Designing a nanobody against an acyl carrier protein

The target is an acyl carrier protein from Eubacteriales, one of the small, acidic proteins that shuttle growing fatty acid chains between enzymes. Its site is a partly hydrophobic helical surface bordered by carboxylates and loops. Computation supplied both the structures and the verdict on whether each change strengthened, weakened or maintained binding; nothing was measured.

Target sequence: MEFERIKEIISQQLGVNAESITMETSFTDDLGADSLDLVELVMALEEEFDIEMPDDEIENIKTVSDAVSFLKELL

Starting nanobody: DVQLQASGGGSVQAGGSLRLSCVASQNLSYRYLLGWYRQVPGSQRERVALIYRGLPYIAGSVEGRFTISRDNAKNSIYLQMNNLKPEDSAVYYCRARFGGDYWGQGTQVTVSS

Numbering runs sequentially along each chain and follows no antibody scheme. At the start, the nanobody's L33, L50, Y52, Y57 and F98 covered the helix bearing target L36, V39 and M43. Its framework R47 formed salt bridges with target D34, D37 and E40, while its R53 paired with target E46, E52 and D55. This nanobody was the first lead.

The first design, I58->S/G99->K, replaced a CDR2 residue that grazed target S35 and L36 and a CDR3 residue that grazed target E47. The predicted effect was neutral, and the lead was unchanged. Both new residues stayed just as marginal, which suggests that neither side chain was doing much.

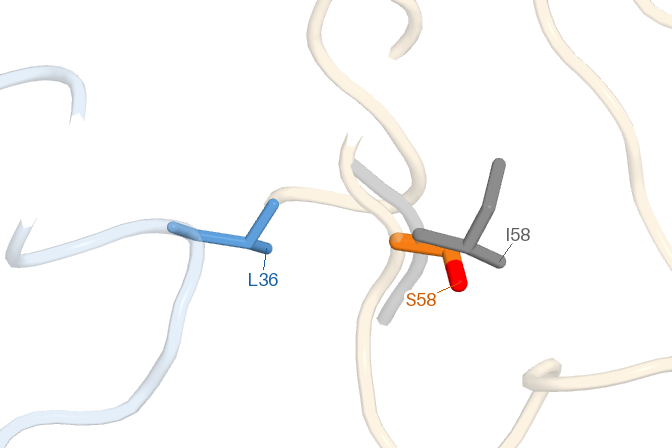
The I58->S substitution near target L36, with the old side chain gray, the new one orange and target residues blue. Only one of the repeated predictions is pictured each time, with dashes for its possible hydrogen bonds; the text counts only contacts that most of the models share.

F98->Y/G99->S changed the CDR3 ring lying against target M43 and the glycine near target E47. Computed binding stayed about the same, so neither was kept. Y98 still rested on the methionine, while S99 found no lasting partner. Tyrosine retains the ring, and its hydroxyl apparently added little.

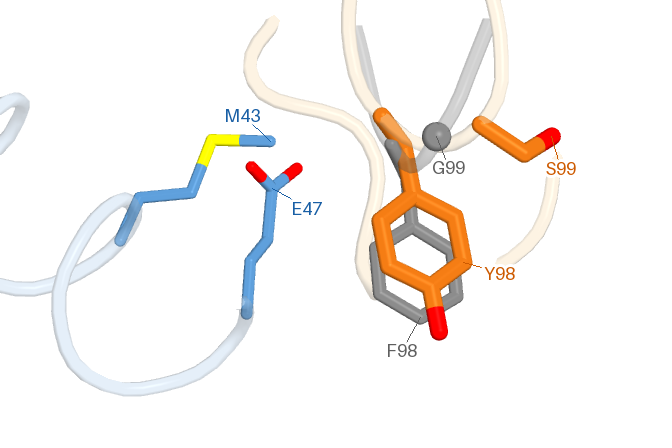
F98->Y/G99->S with target M43 and E47.

In CDR1, Y30->R/L33->M replaced a tyrosine that packed against and hydrogen-bonded to target E52, and a leucine touching target E40 and M43. Predicted affinity rose, and this became the current lead. R30 formed a salt bridge with target D55, and M33 extended its contacts to target V39, although binder Y52 lost its packing on target E46. A positive charge suits this acidic loop and flexible methionine can mold to the helix, so either may have helped.

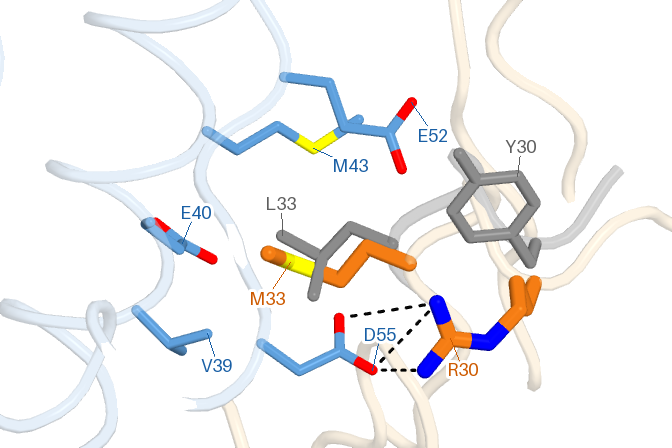
Y30->R/L33->M with target V39, E40, M43, E52 and D55.

Y57->I/I58->S altered the CDR2 ring then resting on target S35 and V39, and its loosely engaged neighbor. The design was predicted to bind more weakly and was set aside. I57 touched target S35, L36 and V39, S58 only brushed L36, and binder Y52 regained its packing on target E46. Since serine at 58 had been tolerated earlier, losing the ring is the likelier cause, even though isoleucine reached more neighbors.

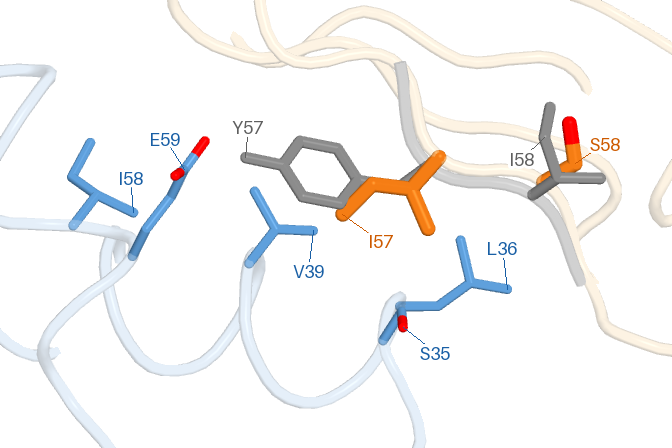
Y57->I/I58->S with target S35, L36, V39, I58 and E59.

Next came R53->W/Y57->F/R97->Y/G99->D. R53 had paired with target E46, E52 and D55 and bonded to the backbone of target M53, and Y57 lay on target S35 and V39. In CDR3, R97 skimmed target E40 and M43, and G99 skimmed target E47. Computed binding dropped sharply, and the lead stood. No reliable complex emerged, so there were no new contacts to inspect. Removing two arginines and adding an aspartate plausibly works against so acidic a target.

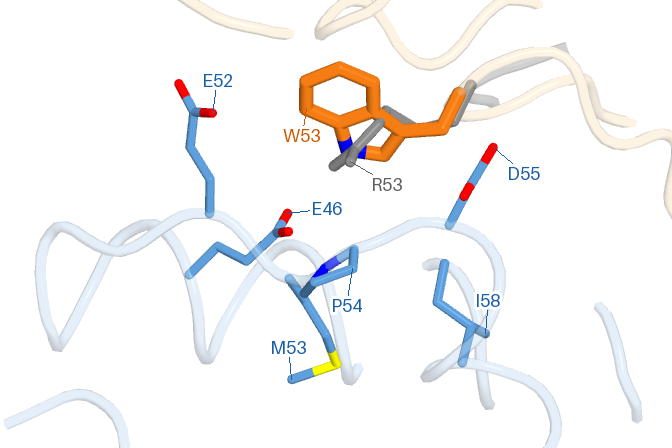
R53->W beside target E46, E52, M53 and D55.

R31->N/Y57->F removed a CDR1 salt bridge, by then made with target E52, and the hydroxyl of the ring on target S35 and V39. The predicted effect was positive, and both substitutions entered the current lead. N31 only brushed target M43 and E52, while F57 stayed on target V39. Elsewhere, binder Y52 packed on target E46 and I58, binder L55 reached target I58, and binder R53 lost its packing on target D55. Better seating of CDR2 may explain the gain, though neither substitution was tested alone. Evidently not every salt bridge was needed.

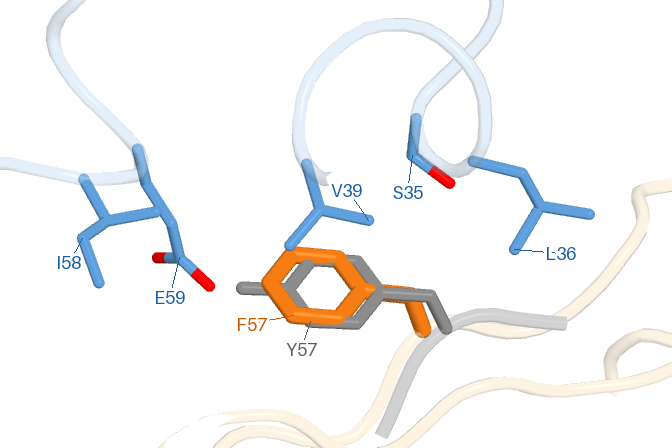
Y57->F with target S35, L36, V39, I58 and E59.

F57->I/R97->F exchanged the ring on target V39 and the arginine lying loosely by target E40 and M43. The pair was predicted to be strongly deleterious and was dropped. The nanobody could not be placed with confidence. Isoleucine at 57 had already accompanied a loss, and removing a positive charge may have compounded it.

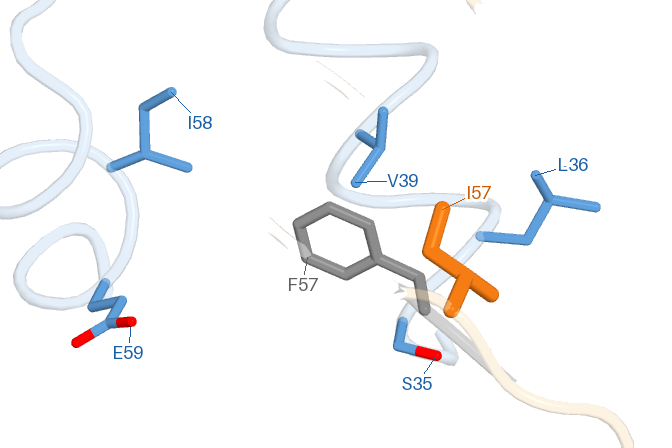
F57->I near target S35, L36, V39 and I58.

In Y52->M/F98->D, the outgoing tyrosine had covered target V39, M43, E46 and I58 and hydrogen-bonded to E46, while the phenylalanine touched target M43. Predicted affinity fell steeply, leaving the lead in place. The model gave no trustworthy binding mode. Methionine cannot reproduce tyrosine's flat ring or hydroxyl, and aspartate may have been repelled by nearby carboxylates.

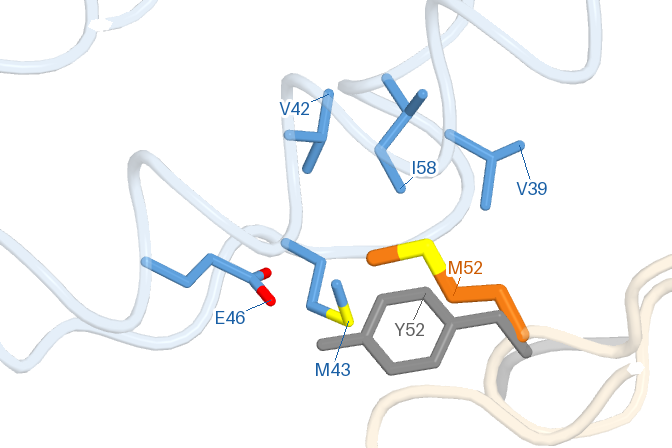
Y52->M with target V39, V42, M43, E46 and I58.

L55->G/I58->Y/F98->G/G99->K removed the packing of L55 on target I58 and of F98 on target M43, and changed the residues grazing target S35, L36 and E47. Computed binding went up, and the current lead took on all four. Y58 made a backbone hydrogen bond to target S35, G55 barely reached target D56, and G98 and K99 had no persistent contacts. Binder R30 gained a hydrogen bond to the backbone of target M53, N31 gained one to target E52, and L50 reached target V39. Some binder packing on target D37 and E40 disappeared. The glycines may have let the loops resettle, but the credit cannot be divided.

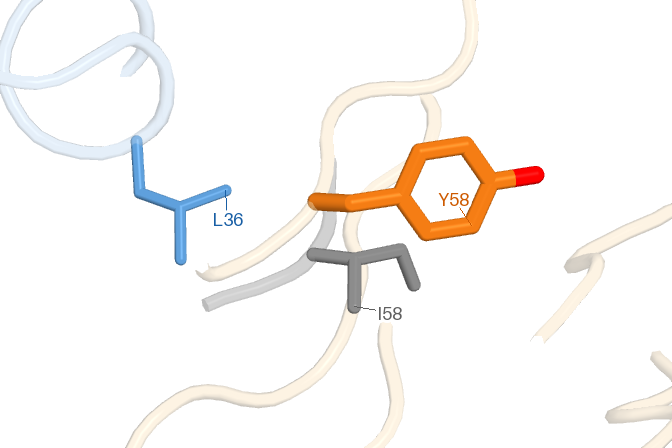
I58->Y near target L36.

R30->L/G54->H/Y58->T/A59->E replaced the arginine now bridging target E52 and D55, the tyrosine bonded to target S35, and small residues near target D55, D56 and L36. The predicted effect was strongly negative, and none was retained. H54 hydrogen-bonded to target D55 and packed on target I58, E59 packed on target L36, and binder R97 paired with target E40. However, L30 disengaged, T58 lost the hydrogen bond, and binder R53 lost its hold on target D56 and I58. The new contacts apparently could not repay those losses and the more negative charge.

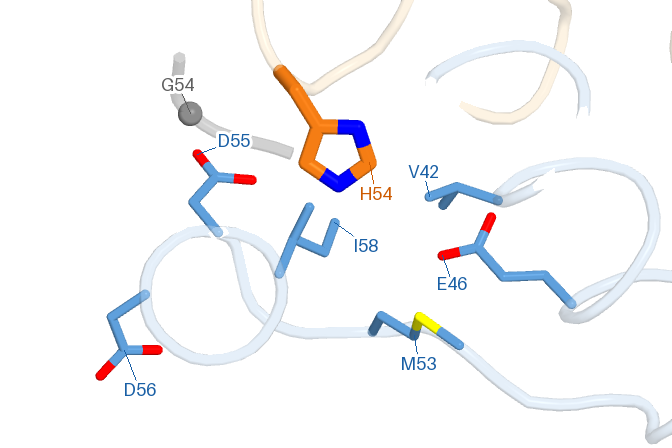
G54->H with target E46, M53, D55, D56 and I58.

R30->S/M33->L/R53->K/F57->Y changed both arginines facing the acidic loop around target M53, the methionine on target M43, and the ring on target S35, V39 and I58. This design was predicted to bind far more weakly and was discarded. S30 had no steady partner. K53 kept the salt bridge to target E46 and the bond to M53 but lost target D56 and I58. L33 still touched target M43, and Y57 retained only target V39. Because L33 and Y57 had both served in earlier leads, the arginine replacements are the stronger suspects.

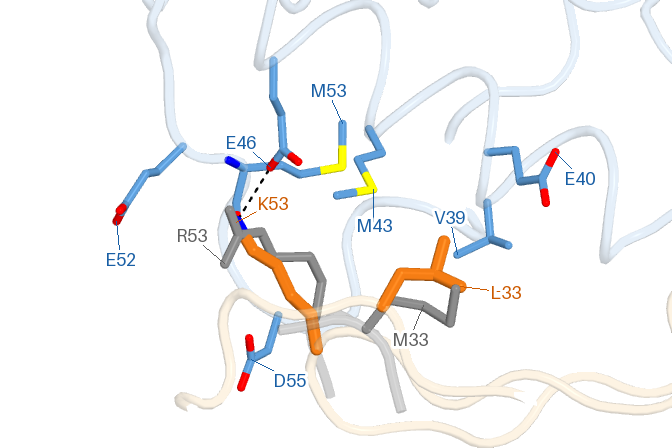
R53->K/M33->L with target V39, M43, E46, M53 and D55.

Y52->R/Y58->F replaced the tyrosine spanning target V39, M43 and E46 and the one bonded to target S35. Computed binding went down by a wide margin, so the lead held. R52 formed a salt bridge with target E46 but gave up the packing, and F58 merely grazed target S35 and L36. Binder R53 picked up target D55, while R30 lost target E52 and M53. Charge alone probably could not replace a ring over this hydrophobic patch.

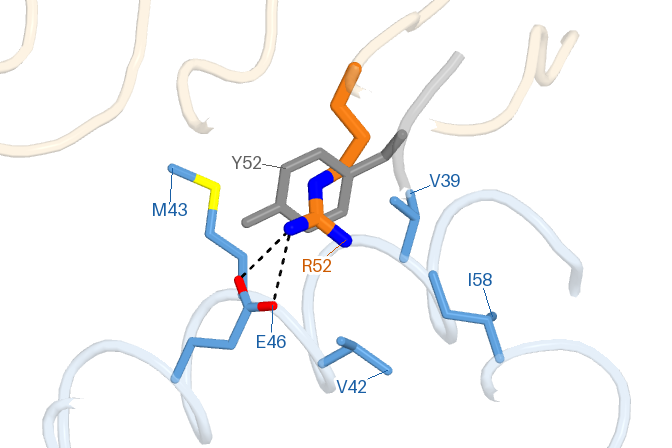
Y52->R with target V39, V42, M43, E46 and I58.

Y52->F/R53->H/F57->L/Y58->V reworked CDR2, where Y52 and R53 both bonded to target E46, F57 covered target S35, V39 and I58, and Y58 bonded to S35. A large fall in predicted affinity ruled it out. No dependable pose was found. Losing a hydroxyl, a charge and two rings together may simply have removed too much.

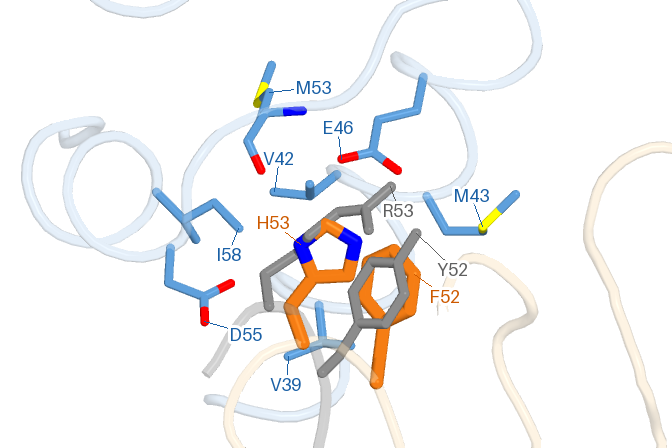
R53->H/Y52->F with target V39, M43, E46, M53 and I58.

Y52->N/F57->L exchanged the two rings that shared target V39 and also reached target M43, E46, S35 and I58. The substitutions were predicted to be highly deleterious and were not adopted. The complex was too uncertain to read. Both replacements are smaller, and would probably leave the hydrophobic patch poorly covered.

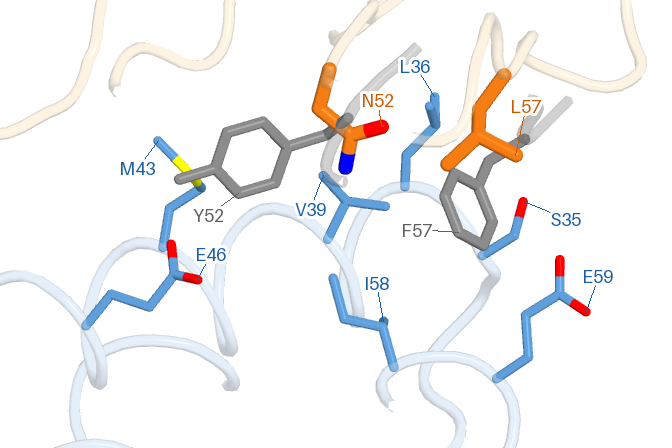
F57->L/Y52->N with target S35, V39, M43, E46 and I58.

R30->Y/F57->L/Y58->I/A59->V altered the arginine paired with target E52 and D55, and the CDR2 stretch running past target S35, L36, V39 and I58. Computed binding was much lower, and the lead remained. Again no convincing pose appeared. Y30 and I58 had worked in the starting nanobody, which casts suspicion on L57, although the remodeled interface may have come to depend on R30.

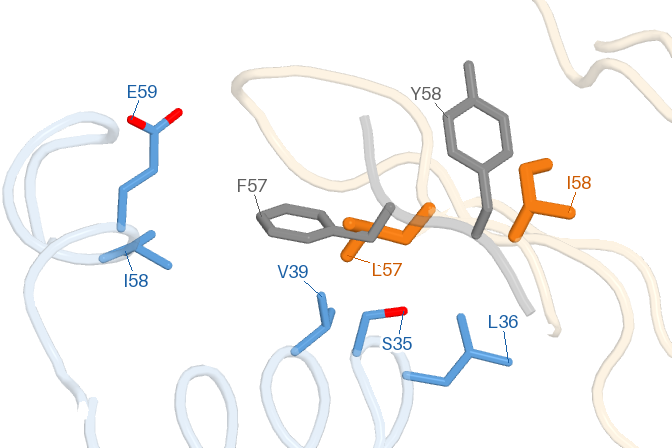
F57->L/Y58->I with target S35, L36, V39, I58 and E59.

R30->M/R53->H replaced the arginines that paired with target E52 and D55 and with target E46, respectively. The predicted effect was large and negative, and the design was rejected. M30 made no stable contact. H53 hydrogen-bonded to target E46 and kept the backbone bonds with target M53 and D56, but formed no salt bridge. Histidine is mostly uncharged at neutral pH, so lost charge pairing is a likely explanation.

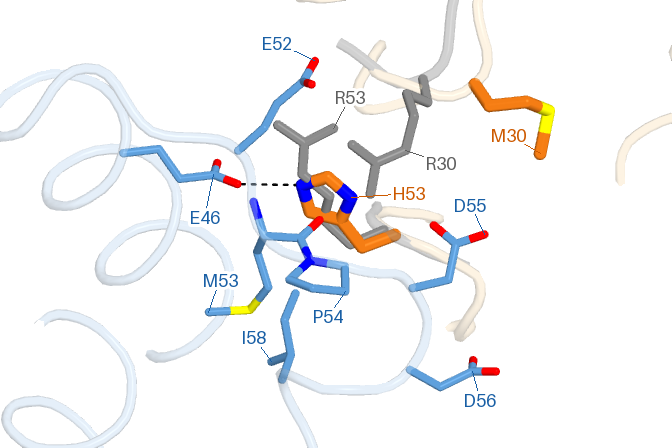
R53->H/R30->M with target E46, E52, M53, D55 and D56.

R30->Q/R97->Y changed the arginine holding target E52, D55 and the M53 backbone, and the one now packed on target M43. Predicted affinity fell markedly, and the current lead was kept. The nanobody had no well-defined placement. Glutamine can donate hydrogen bonds but cannot form salt bridges, and the loss of two positive charges may again have been responsible.

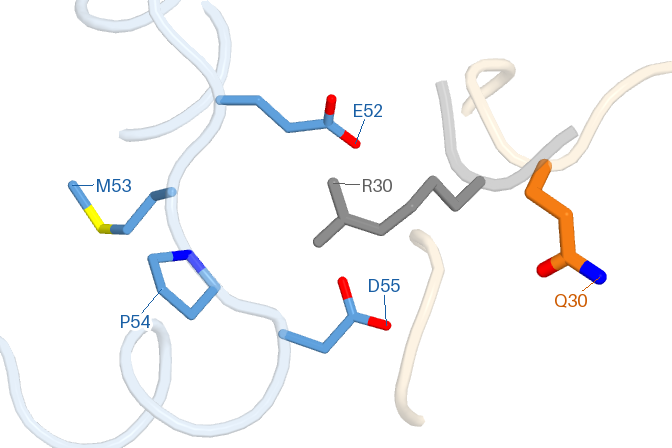
R30->Q with target E52, M53, P54 and D55.

The best design overall therefore carried Y30->R/R31->N/L33->M/L55->G/Y57->F/I58->Y/F98->G/G99->K. It had a confidently modeled interface and was predicted to bind far more tightly than the start.

Final nanobody: DVQLQASGGGSVQAGGSLRLSCVASQNLSRNYMLGWYRQVPGSQRERVALIYRGGPFYAGSVEGRFTISRDNAKNSIYLQMNNLKPEDSAVYYCRARGKGDYWGQGTQVTVSS

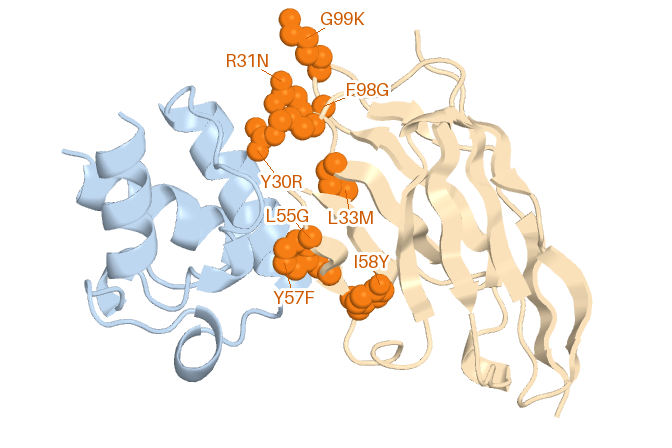
The whole final complex, with the target pale blue, the nanobody pale orange and side chains that differ from the start as orange spheres.

For this target, the predictions favor hydrophobic cover on the helix and positive charge around it. The nanobody's Y52 covers target V39 and M43 while hydrogen-bonding to target E46, and position 57 does best with an aromatic ring, with phenylalanine in the best design. Binder L50 and M33 complete the cover over target L36, V39 and M43, joined on M43 by R97. Binder Y58 adds a backbone bond to target S35, and N31 bonds to target E52.

At the acidic edges, the predictions favor arginine at binder position 30 for target E52 and D55, and at 53 for target E46, with both also bonding to the target's backbone. Binder R47 paired with target D34, D37 and E40, but was never varied. Binder positions 98 and 99 appear more permissive, although designs placing aspartate at either fared badly.

The predictions argue against replacing binder Y52 or R53, shortening or neutralizing R30, putting an aliphatic residue at 57 or an aromatic one at 97, and adding acidic side chains. Since every design combined substitutions, these preferences are inferred from recurring patterns rather than isolated effects.